# Mutations in a two-helix minibinder against a PIN domain-containing protein

The target is a PIN domain-containing protein from Microbacterium; the sequence may be one domain of it.

Target sequence: MLHRVFVDSDVLAARTPYEWLALLRHQTGSFQLHSSAGVVTDSVRLWSRRQPTRRAASWRRLELLATSLDEMIGSVGADIDLDDAVEPHRAAADAATGGAHVLVSSHPHGIAAEDPPPFDVYSPDEFLCLLDDTAGADVRHVTSEQHARARRTREGRPEPITEALTTAGCPAFAERVGVHLHAL

Starting binder, the first parent sequence: SPRRRVTERESDELLSLAADIAKAVINELGRDYDEVRAGLFEIASRLLLPPSGLSPQWFQDKIDRYLNQ

Backbone model:
């Protein structure tokens, strides 16, 4: 069964974790990346807040999302009975509407308050480690590609690929990538 | 199965924001208006419309309206 993975705005706005998700989706073919217009809008606004004087830089973000997201889920705002559910943010409602198996969010605790949840909720660090557990050869392949890319584009002292992952809140996956790097 | 459509409000919000970014690319980076407009159309089509290679006229008119605001 092809897994439907809905990506929250805080992950879409995080270049390094989302780039690894997109690369691994392409490499494995085992899951689809989903989001929604509202969640994508939130991600672009979040990125713009972080870099308010460089709005043109968001163009490359939009290009990445447009070419890597497999599906855009429609919102059912007026049709949702909000009295029966507490939806802390837009991504949980849209993920449920789209029949997601997994929601990836940097703040999974606030989402997984329901019992039972309509989907599994993982941080990007947790989900990337899950991919390494089930598709380690594919993770190693993407690791070697990212390593070669970093070496080609290095002018001065670029940040190592493991450090980028750690800085982006993916320290456990960064450790997995470090093991793969030593095995190349 | 058929793709779900986004709400009109959410579609308008994303399109407006993408058009603001496109205008920044034109004004800050000096890129060609027609080239950036074509790029905006591609981005918006993939994020807001079913894959078809073409979009409805009203969608093209919306893009032009937002770019000229």
């Amino acid at each position: 069964m092809l897994h439907r993975v809905f990506v929250d705005s805080d992950v879409l706005a995080a270049r390094t974790p989302y780039e690894w998700l997109a690369l691994l989706r392409h490499q494995t073919g085992s899951f689809q990346l989903h989001s929604s217009a509202g969640v994508v809008t939130d991600s672009v606004r979040l990125w713009s807040r972080r870099q308010p004087t460089r709005r043109a830089a968001s163009w490359r973000r939009l290009e990445l999302l447009a070419t890597s997201l497999d599906e855009m889920i429609g919102s059912v705002g007026a049709d949702i009975d909000l009295d029966d559910a507490v939806e802390p943010h837009r991504a949980a409602a849209d993920a449920a509407t789209g029949g997601a198996h997994v929601l990836v969010s940097s703040h999974p605790h606030g989402i997984a308050a329901e019992d039972p949840p309509p989907f599994d909720v993982y941080s990007p660090d947790e989900f990337l480690c899950l991919l390494d557990d089930t598709a380690g050869a594919d993770v190693r392949h993407v690791t070697s590609e990212q390593h070669a890319r970093a070496r080609r584009t290095r002018e001065g002292r670029p940040e190592p690929i493991t450090e980028a992952l750690t800085t982006a809140g993916c320290p456990a996956f960064a450790e997995r990538v470090g093991v793969h790097l030593h095995a190349l | 199965s058929p793709r779900r459509r986004v709400t009109e409000r959410e579609s308008d919000e994303l399109l407006s924001l993408a058009a603001d970014i496109a205008k920044a690319v034109i004004n800050e980076l000096g890129r060609d208006y027609d080239e950036v407009r074509a790029g905006l159309f591609e981005i918006a089509s993939r994020l807001l419309l079913p894959p078809s290679g073409l979009s409805p006229q009203w969608f093209q008119d919306k893009i032009d309206r937002y770019l000229n605001q």

Every structure and binding outcome below was computed; none was measured.

## Arg5→Glu

Arg5 sat in the binder's N-terminal loop, only lightly touching the target's Gly74 and Ser75. This mutation reversed its charge.

Entry — Arg5→Glu, binder against the target: no predicted change from the parent sequence, which was kept. Glu5 grazed the same two residues. Neither side chain had a charged partner there, which may be why the reversal mattered so little.

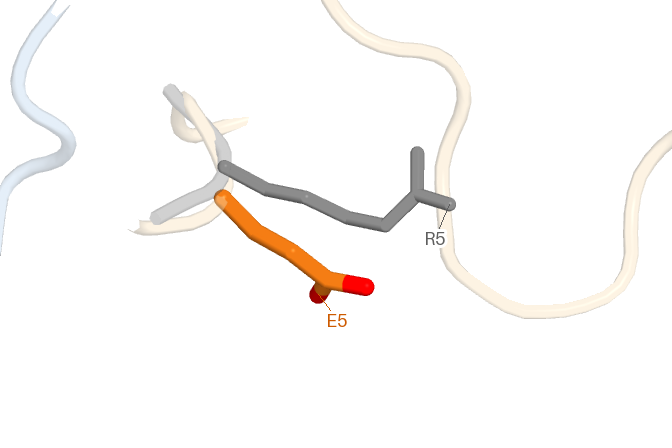
Arg5→Glu in close-up, with the old side chain gray and the new one orange; no target residue lies close enough to be drawn. Each close-up shows one of several predicted models, with close polar atoms joined by dashes; the text counts only contacts that most of the models share.

## Thr7→Ser

Thr7, also in the loop, made slight contact with the target's Ser75. Serine kept the hydroxyl and dropped a methyl group.

In terms of binding the target, Thr7→Ser presumably made the binder on par with the parent sequence, which stayed in place. Ser7 had no lasting contact with the target. Little was there to lose, so a small trim probably cost little.

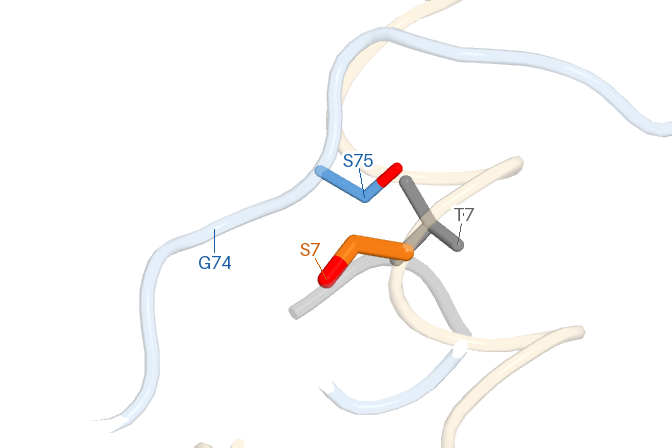
Thr7→Ser, shown with the target's Gly74 and Ser75.

## Val36→Thr

Val36, on the binder's second helix, packed against the target's Trp59. Threonine is similar in size but more polar.

It was Val36→Thr that was being evaluated, and the resulting binder was predicted to be as tight a binder of the target as the parent sequence, which was retained. Thr36 only skimmed Trp59, and binder Arg3 lost its salt bridge with the target's Glu71. The similar size of the two side chains may have softened the effect.

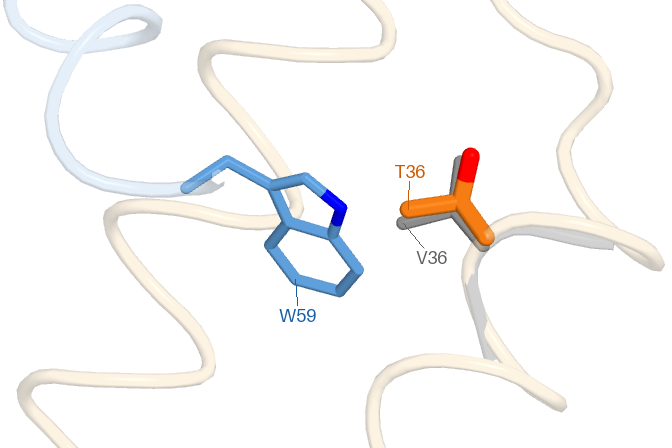
Val36→Thr, shown with the target's Trp59.

## Leu47→Tyr

Leu47, on the second helix, packed against the target's Ala66 and Met72. Tyrosine brought a larger, aromatic side chain with a hydroxyl.

Under Leu47→Tyr, binding to the target was predicted to be far worse, and the parent sequence stood. Tyr47 still packed on both residues and its side chain hydrogen-bonded to the backbone of Ala66. However, the whole binder shifted, and Arg3 lost its contacts with the target's Glu71. The ring was probably too bulky for the original placement.

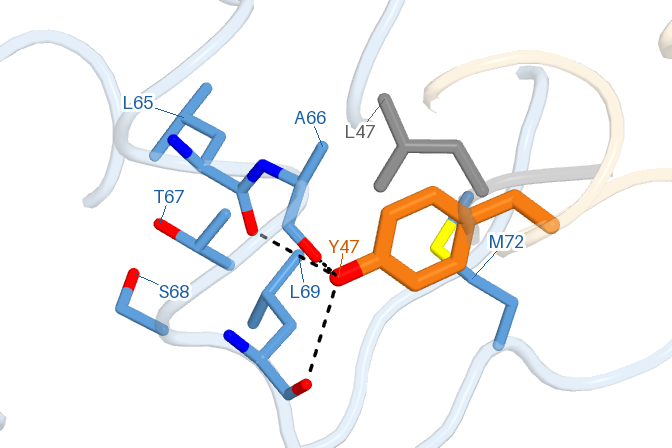
Leu47→Tyr, shown with the target's Leu65, Ala66, Thr67, Ser68, Leu69 and Met72.

## Arg3→Ile

Arg3, in the loop, packed on the target's Glu71 and formed a salt bridge with it. Isoleucine removed the charge.

Entry — Arg3→Ile, binder against the target: no expected change from the parent sequence, which was kept. Ile3 held no steady contact, and two contacts elsewhere disappeared: binder Val6 with the target's Ala37, and binder Leu40 with Trp59. These losses do not explain the level result; perhaps the salt bridge contributed little.

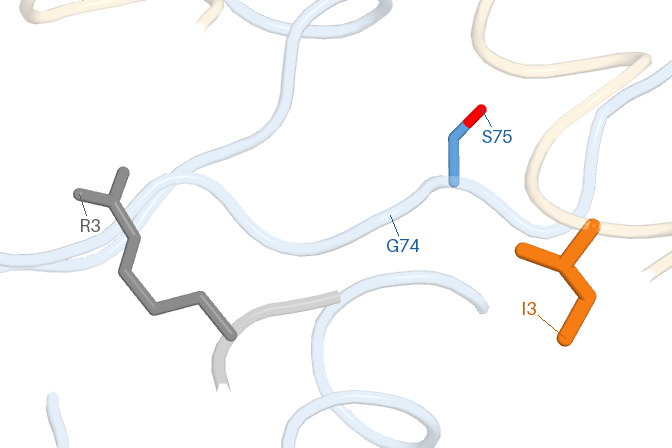
Arg3→Ile, with the old binder laid onto the new pose, near the target's Gly74 and Ser75.

## Val25→Leu

Val25, on the first helix, packed on the target's Ala56 and Trp59. Leucine kept the side chain hydrophobic and made it longer.

In terms of binding the target, Val25→Leu presumably made the binder superior to the parent sequence, and it became the new parent. Leu25 packed on Arg55 and Trp59, while binder Glu28 gained a salt bridge with Arg55. Arg3 lost its contacts with Glu71. The added length probably helped leucine cover more of the target's surface.

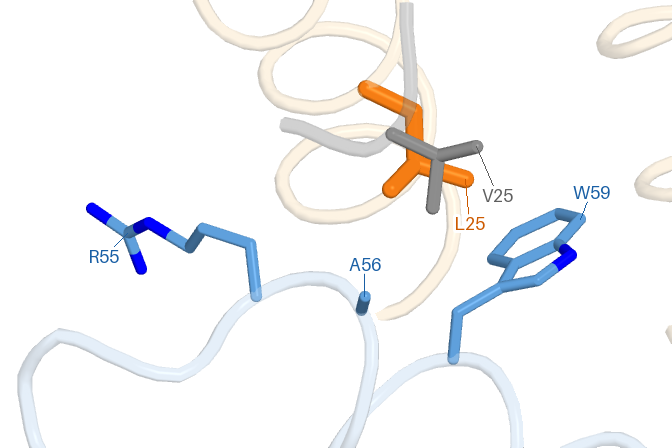
Val25→Leu, shown with the target's Arg55, Ala56 and Trp59.

## Pro2→Arg

With Leu25 in place, the next mutation was at Pro2, near the start of the loop, where proline made faint contact with the target's Gly77. Arginine added length and positive charge.

It was Pro2→Arg that was being evaluated, and the resulting binder was modelled as being as tight a binder of the target as the parent sequence, which was retained. Arg2 packed on the target's Ala78, and Arg3 packed on Val76. Ala78 offers no charge to pair with, so the new contact may have been worth little.

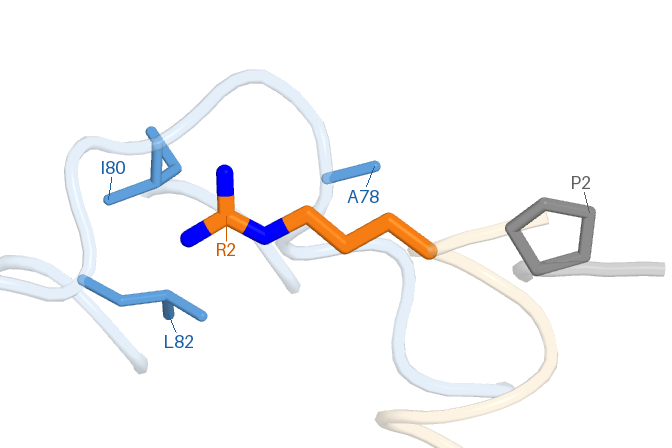
Pro2→Arg, shown with the target's Ala78, Ile80 and Leu82.

## Leu29→Lys

Leu29, further along the first helix, lightly touched the target's Ala56. Lysine replaced a hydrophobic side chain with a charged one.

Under Leu29→Lys, binding to the target was predicted to be worse, so the parent sequence stood. Lys29 made no steady contact. Leu25 moved from Arg55 to Ala56, and Glu28 lost its salt bridge with Arg55. A charged side chain probably suited the surface around Ala56 poorly.

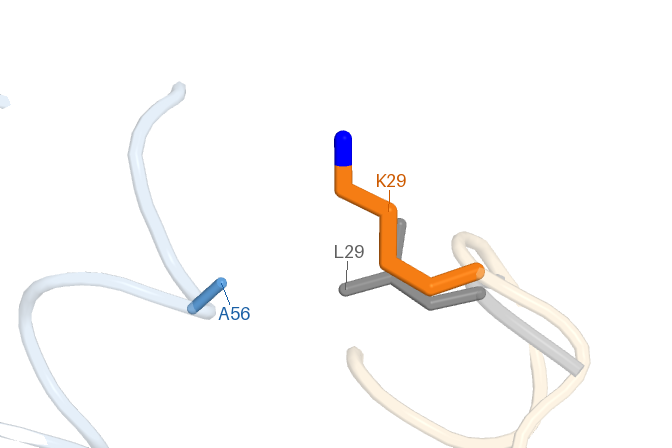
Leu29→Lys, shown with the target's Ala56.

## Leu47→Tyr, on the Leu25 parent

This round repeated an earlier mutation in the new parent sequence, where Leu47 again packed on the target's Ala66 and Met72.

Entry — Leu47→Tyr, binder against the target: a large predicted regression from the parent sequence, which was kept. Tyr47 gained contacts, packing on Val40, Leu62, Leu65, Ala66 and Met72, and its side chain hydrogen-bonded to the backbones of Leu62 and Ala66. Meanwhile, binder Leu14 lost Val40 and binder Ile43 lost Ala66. The larger ring may have displaced its neighbors' packing.

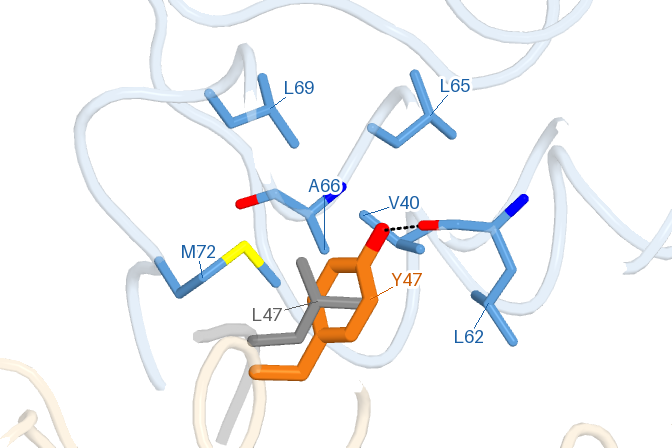
Leu47→Tyr in the Leu25 background, shown with the target's Val40, Leu62, Leu65, Ala66, Leu69 and Met72.

## Leu17→Val

Leu17, on the first helix, packed on the target's Thr41 and Val44. Valine was a slightly shorter hydrophobic replacement.

In terms of binding the target, Leu17→Val presumably made the binder on par with the parent sequence, which stayed in place. Val17 kept both contacts and added Arg45, while binder Glu10 packed on Ala37. Either hydrophobic side chain seems able to cover this patch.

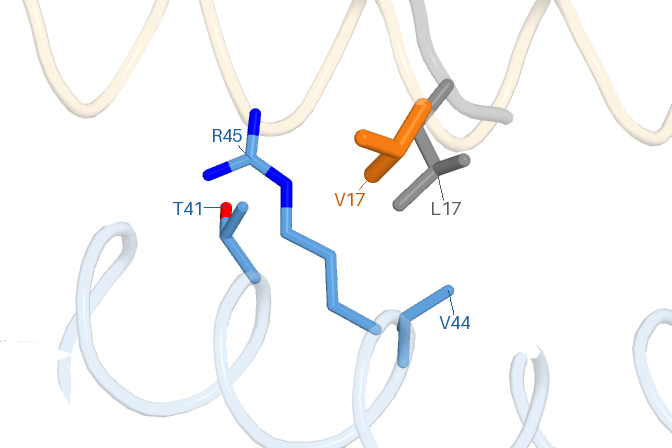
Leu17→Val, shown with the target's Thr41, Val44 and Arg45.

## Pro2→Val

Pro2, still only brushing the target's Gly77, was replaced this time by a hydrophobic residue.

It was Pro2→Val that was being evaluated, and the resulting binder was predicted to be as tight a binder of the target as the parent sequence, which was retained. Val2 lay lightly against Glu71. That charged residue gives valine little to pack on, consistent with the absence of a gain.

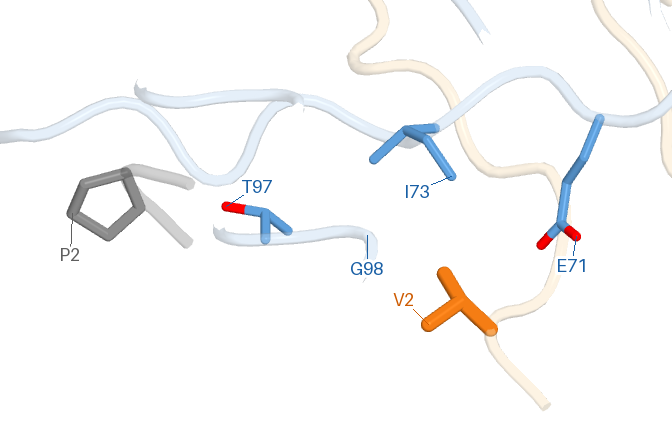
Pro2→Val, with the old binder laid onto the new pose, near the target's Glu71, Ile73, Thr97 and Gly98.

## Leu48→Ala

Leu48, on the second helix, skimmed the target's Ala37. Alanine removed most of the side chain.

Under Leu48→Ala, binding to the target was predicted to be unaffected, and the parent sequence stood. Ala48 made no steady contact. Arg3 regained its salt bridge with Glu71, and Arg4 formed a backbone-to-backbone hydrogen bond with Gly74, but Glu10 lost its hydrogen bond with Ser75. These gains and losses may have offset one another.

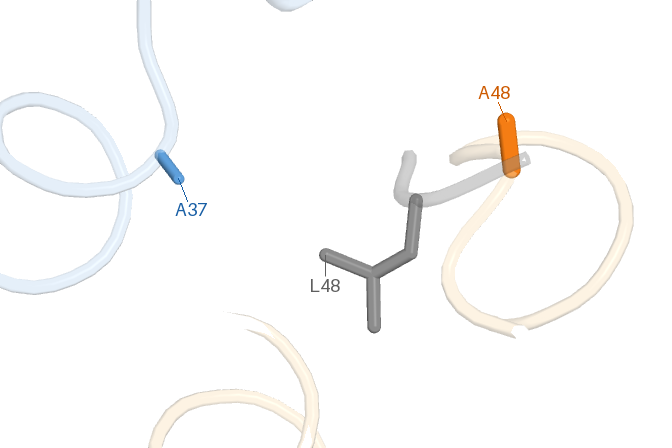
Leu48→Ala, shown with the target's Ala37.

## Leu25→Phe

Leu25 packed on the target's Arg55 and Trp59. Phenylalanine offered a larger, aromatic side chain.

Entry — Leu25→Phe, binder against the target: a predicted regression from the parent sequence, which was kept. Phe25 held Trp59 but lost Arg55, and binder Arg31 came close to the like-charged Arg60. Binder Ile21 and Leu29 gained packing on Leu62 and Ala56, apparently without compensating. The ring may have been too large here.

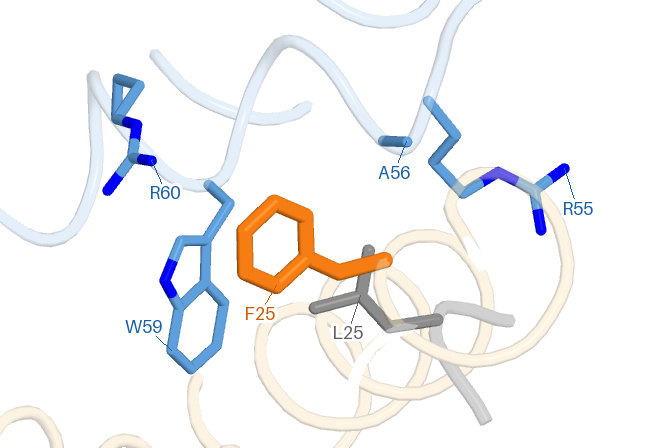
Leu25→Phe, shown with the target's Arg55, Ala56, Trp59 and Arg60.

## Arg3→His

In this parent sequence, Arg3 had no steady contact with the target. Histidine introduced a smaller, aromatic side chain.

In terms of binding the target, Arg3→His presumably made the binder on par with the parent sequence, which stayed in place. His3 packed on the target's Asp81, and Thr7 packed on Gly74. These contacts brought no predicted benefit, and nothing in them clearly says why.

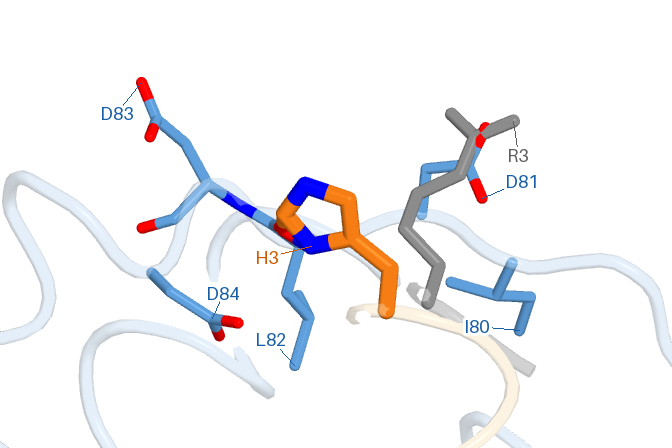
Arg3→His, with the old binder laid onto the new pose, near the target's Ile80, Asp81, Leu82, Asp83 and Asp84.

## Leu47→Ala

Leu47 was still packed on the target's Ala66 and Met72. Alanine kept the position nonpolar but much smaller.

It was Leu47→Ala that was being evaluated, and the resulting binder was predicted to be a far looser binder of the target than the parent sequence, which was retained. Ala47 only grazed Met72, and the binder shifted. Leu14 lost Val40, Ile21 lost Ser58 and Ile43 lost Glu63. Alanine was probably too small to fill the space.

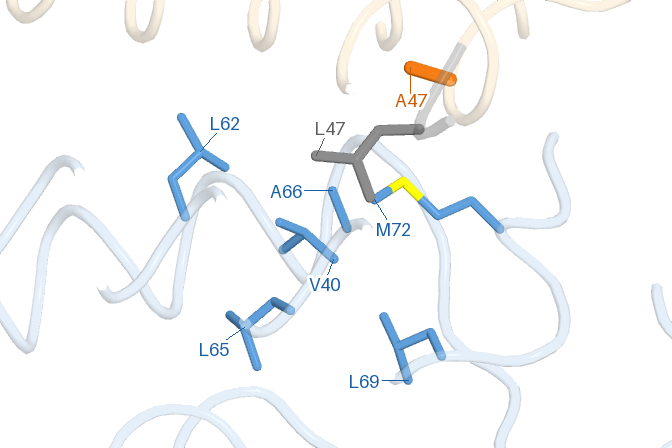
Leu47→Ala, shown with the target's Val40, Leu62, Leu65, Ala66, Leu69 and Met72.

## Ala18→Met

Ala18, on the first helix, lightly touched the target's Trp59 and Leu62. Methionine provided a long, flexible, hydrophobic side chain.

Under Ala18→Met, binding to the target was predicted to be better, and this design became the new parent. Met18 packed on Leu62, probably because it could reach farther than alanine. In the loop, Arg3 regained its salt bridge with Glu71, and Arg4 gained one with Asp79. Glu10 lost its hydrogen bond with Ser75.

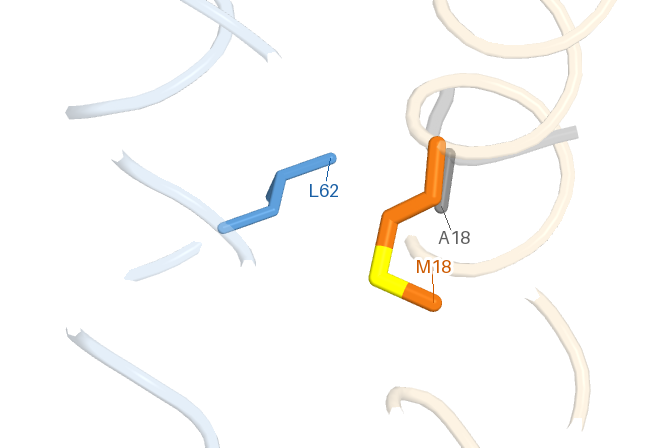
Ala18→Met, shown with the target's Leu62.

## Leu25→Val

With Met18 present, Leu25 packed on the target's Arg55 and Trp59. This mutation restored the starting residue.

Entry — Leu25→Val, binder against the target: no predicted change from the parent sequence, which was kept. Val25 packed on Ala56 and Trp59. Glu28 exchanged its salt bridge with Arg55 for a side-chain hydrogen bond to the backbone of Ala56, and Arg4 lost Asp79. The new contacts may have balanced the losses.

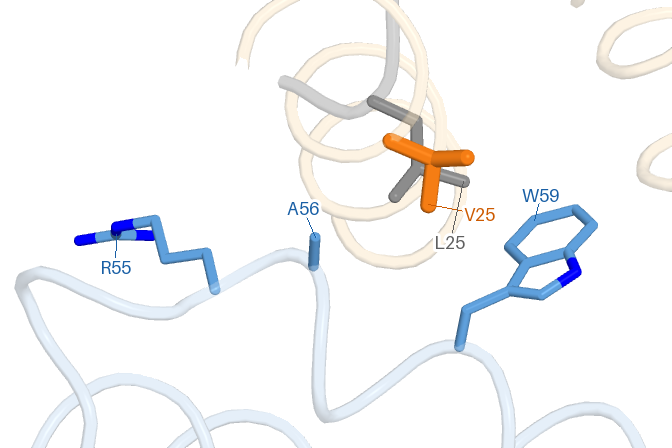
Leu25→Val in the Met18 background, shown with the target's Arg55, Ala56 and Trp59.

## Arg4→Met

Arg4, in the loop, made a backbone-to-backbone hydrogen bond with the target's Gly74 and packed on it. Its side chain also hydrogen-bonded to the backbone of Ser75 and formed a salt bridge with Asp79. Methionine removed the charge.

In terms of binding the target, Arg4→Met presumably made the binder inferior to the parent sequence, which stayed in place. Met4 only grazed Val76. Arg3 lost its salt bridge with Glu71, and Val6 lost Ile73. Methionine cannot replace arginine's charge pairing, a likely part of the cost.

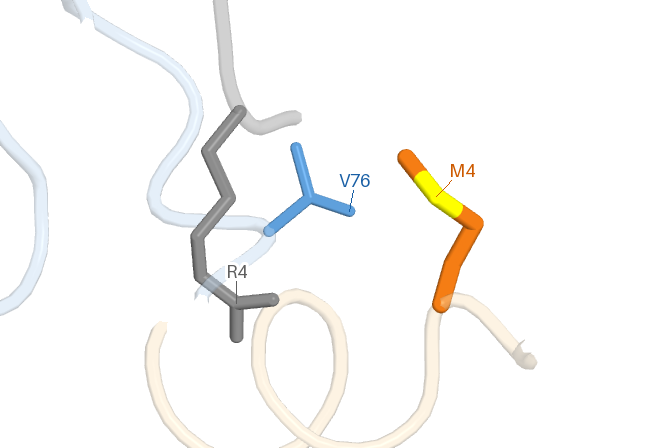
Arg4→Met, with the old binder laid onto the new pose, near the target's Val76.

## The best design

The best design carried Val25→Leu and Ala18→Met, and was predicted to bind far better than the starting binder.

Final binder sequence: SPRRRVTERESDELLSLMADIAKALINELGRDYDEVRAGLFEIASRLLLPPSGLSPQWFQDKIDRYLNQ

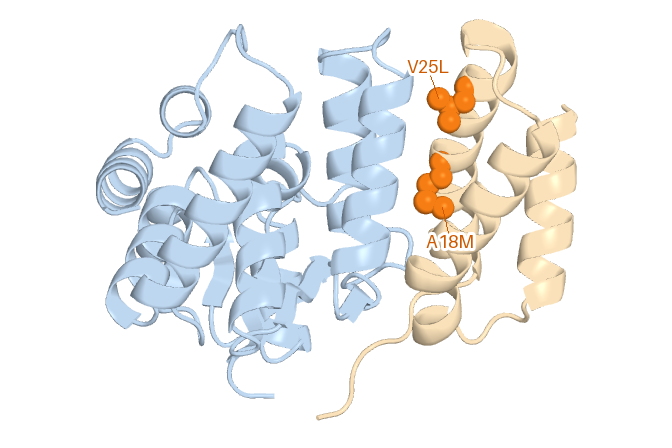
The whole final complex, with the target pale blue, the binder pale orange and the side chains that differ from the start shown as orange spheres.

## What this target wants from a binder

The predictions favor a hydrophobic face on the first helix. Position 18 gained from methionine, which reached the target's Leu62. Position 25 favored leucine over valine at first, but the two ranked alike once Met18 was present; phenylalanine was worse than leucine. Position 29 favored leucine over lysine beside Ala56, while position 17 accepted leucine or valine.

On the second helix, position 47 was the most demanding. Leucine suited the area around Ala66 and Met72, whereas tyrosine and alanine were both far worse. Extra contacts did not rescue tyrosine, so fit appears to matter more than contact number. Ile21 and Ile43 also pack around Trp59 and Leu62, but neither was varied, so their importance is only inferred.

In the loop, arginine is favored at position 4, near Ser75 and Asp79, though methionine there also disturbed neighboring contacts. Position 3 was more forgiving: losing its salt bridge with Glu71 brought no predicted penalty, although its replacements were tried only before Met18 was present. The single changes at positions 5, 7, 36 and 48, and both at position 2, made no clear difference.

The predictions therefore favor keeping Leu47 and Arg4, filling the first helix's contact face with well-sized hydrophobic side chains, and avoiding charge beside Ala56 or oversized rings at positions 25 and 47.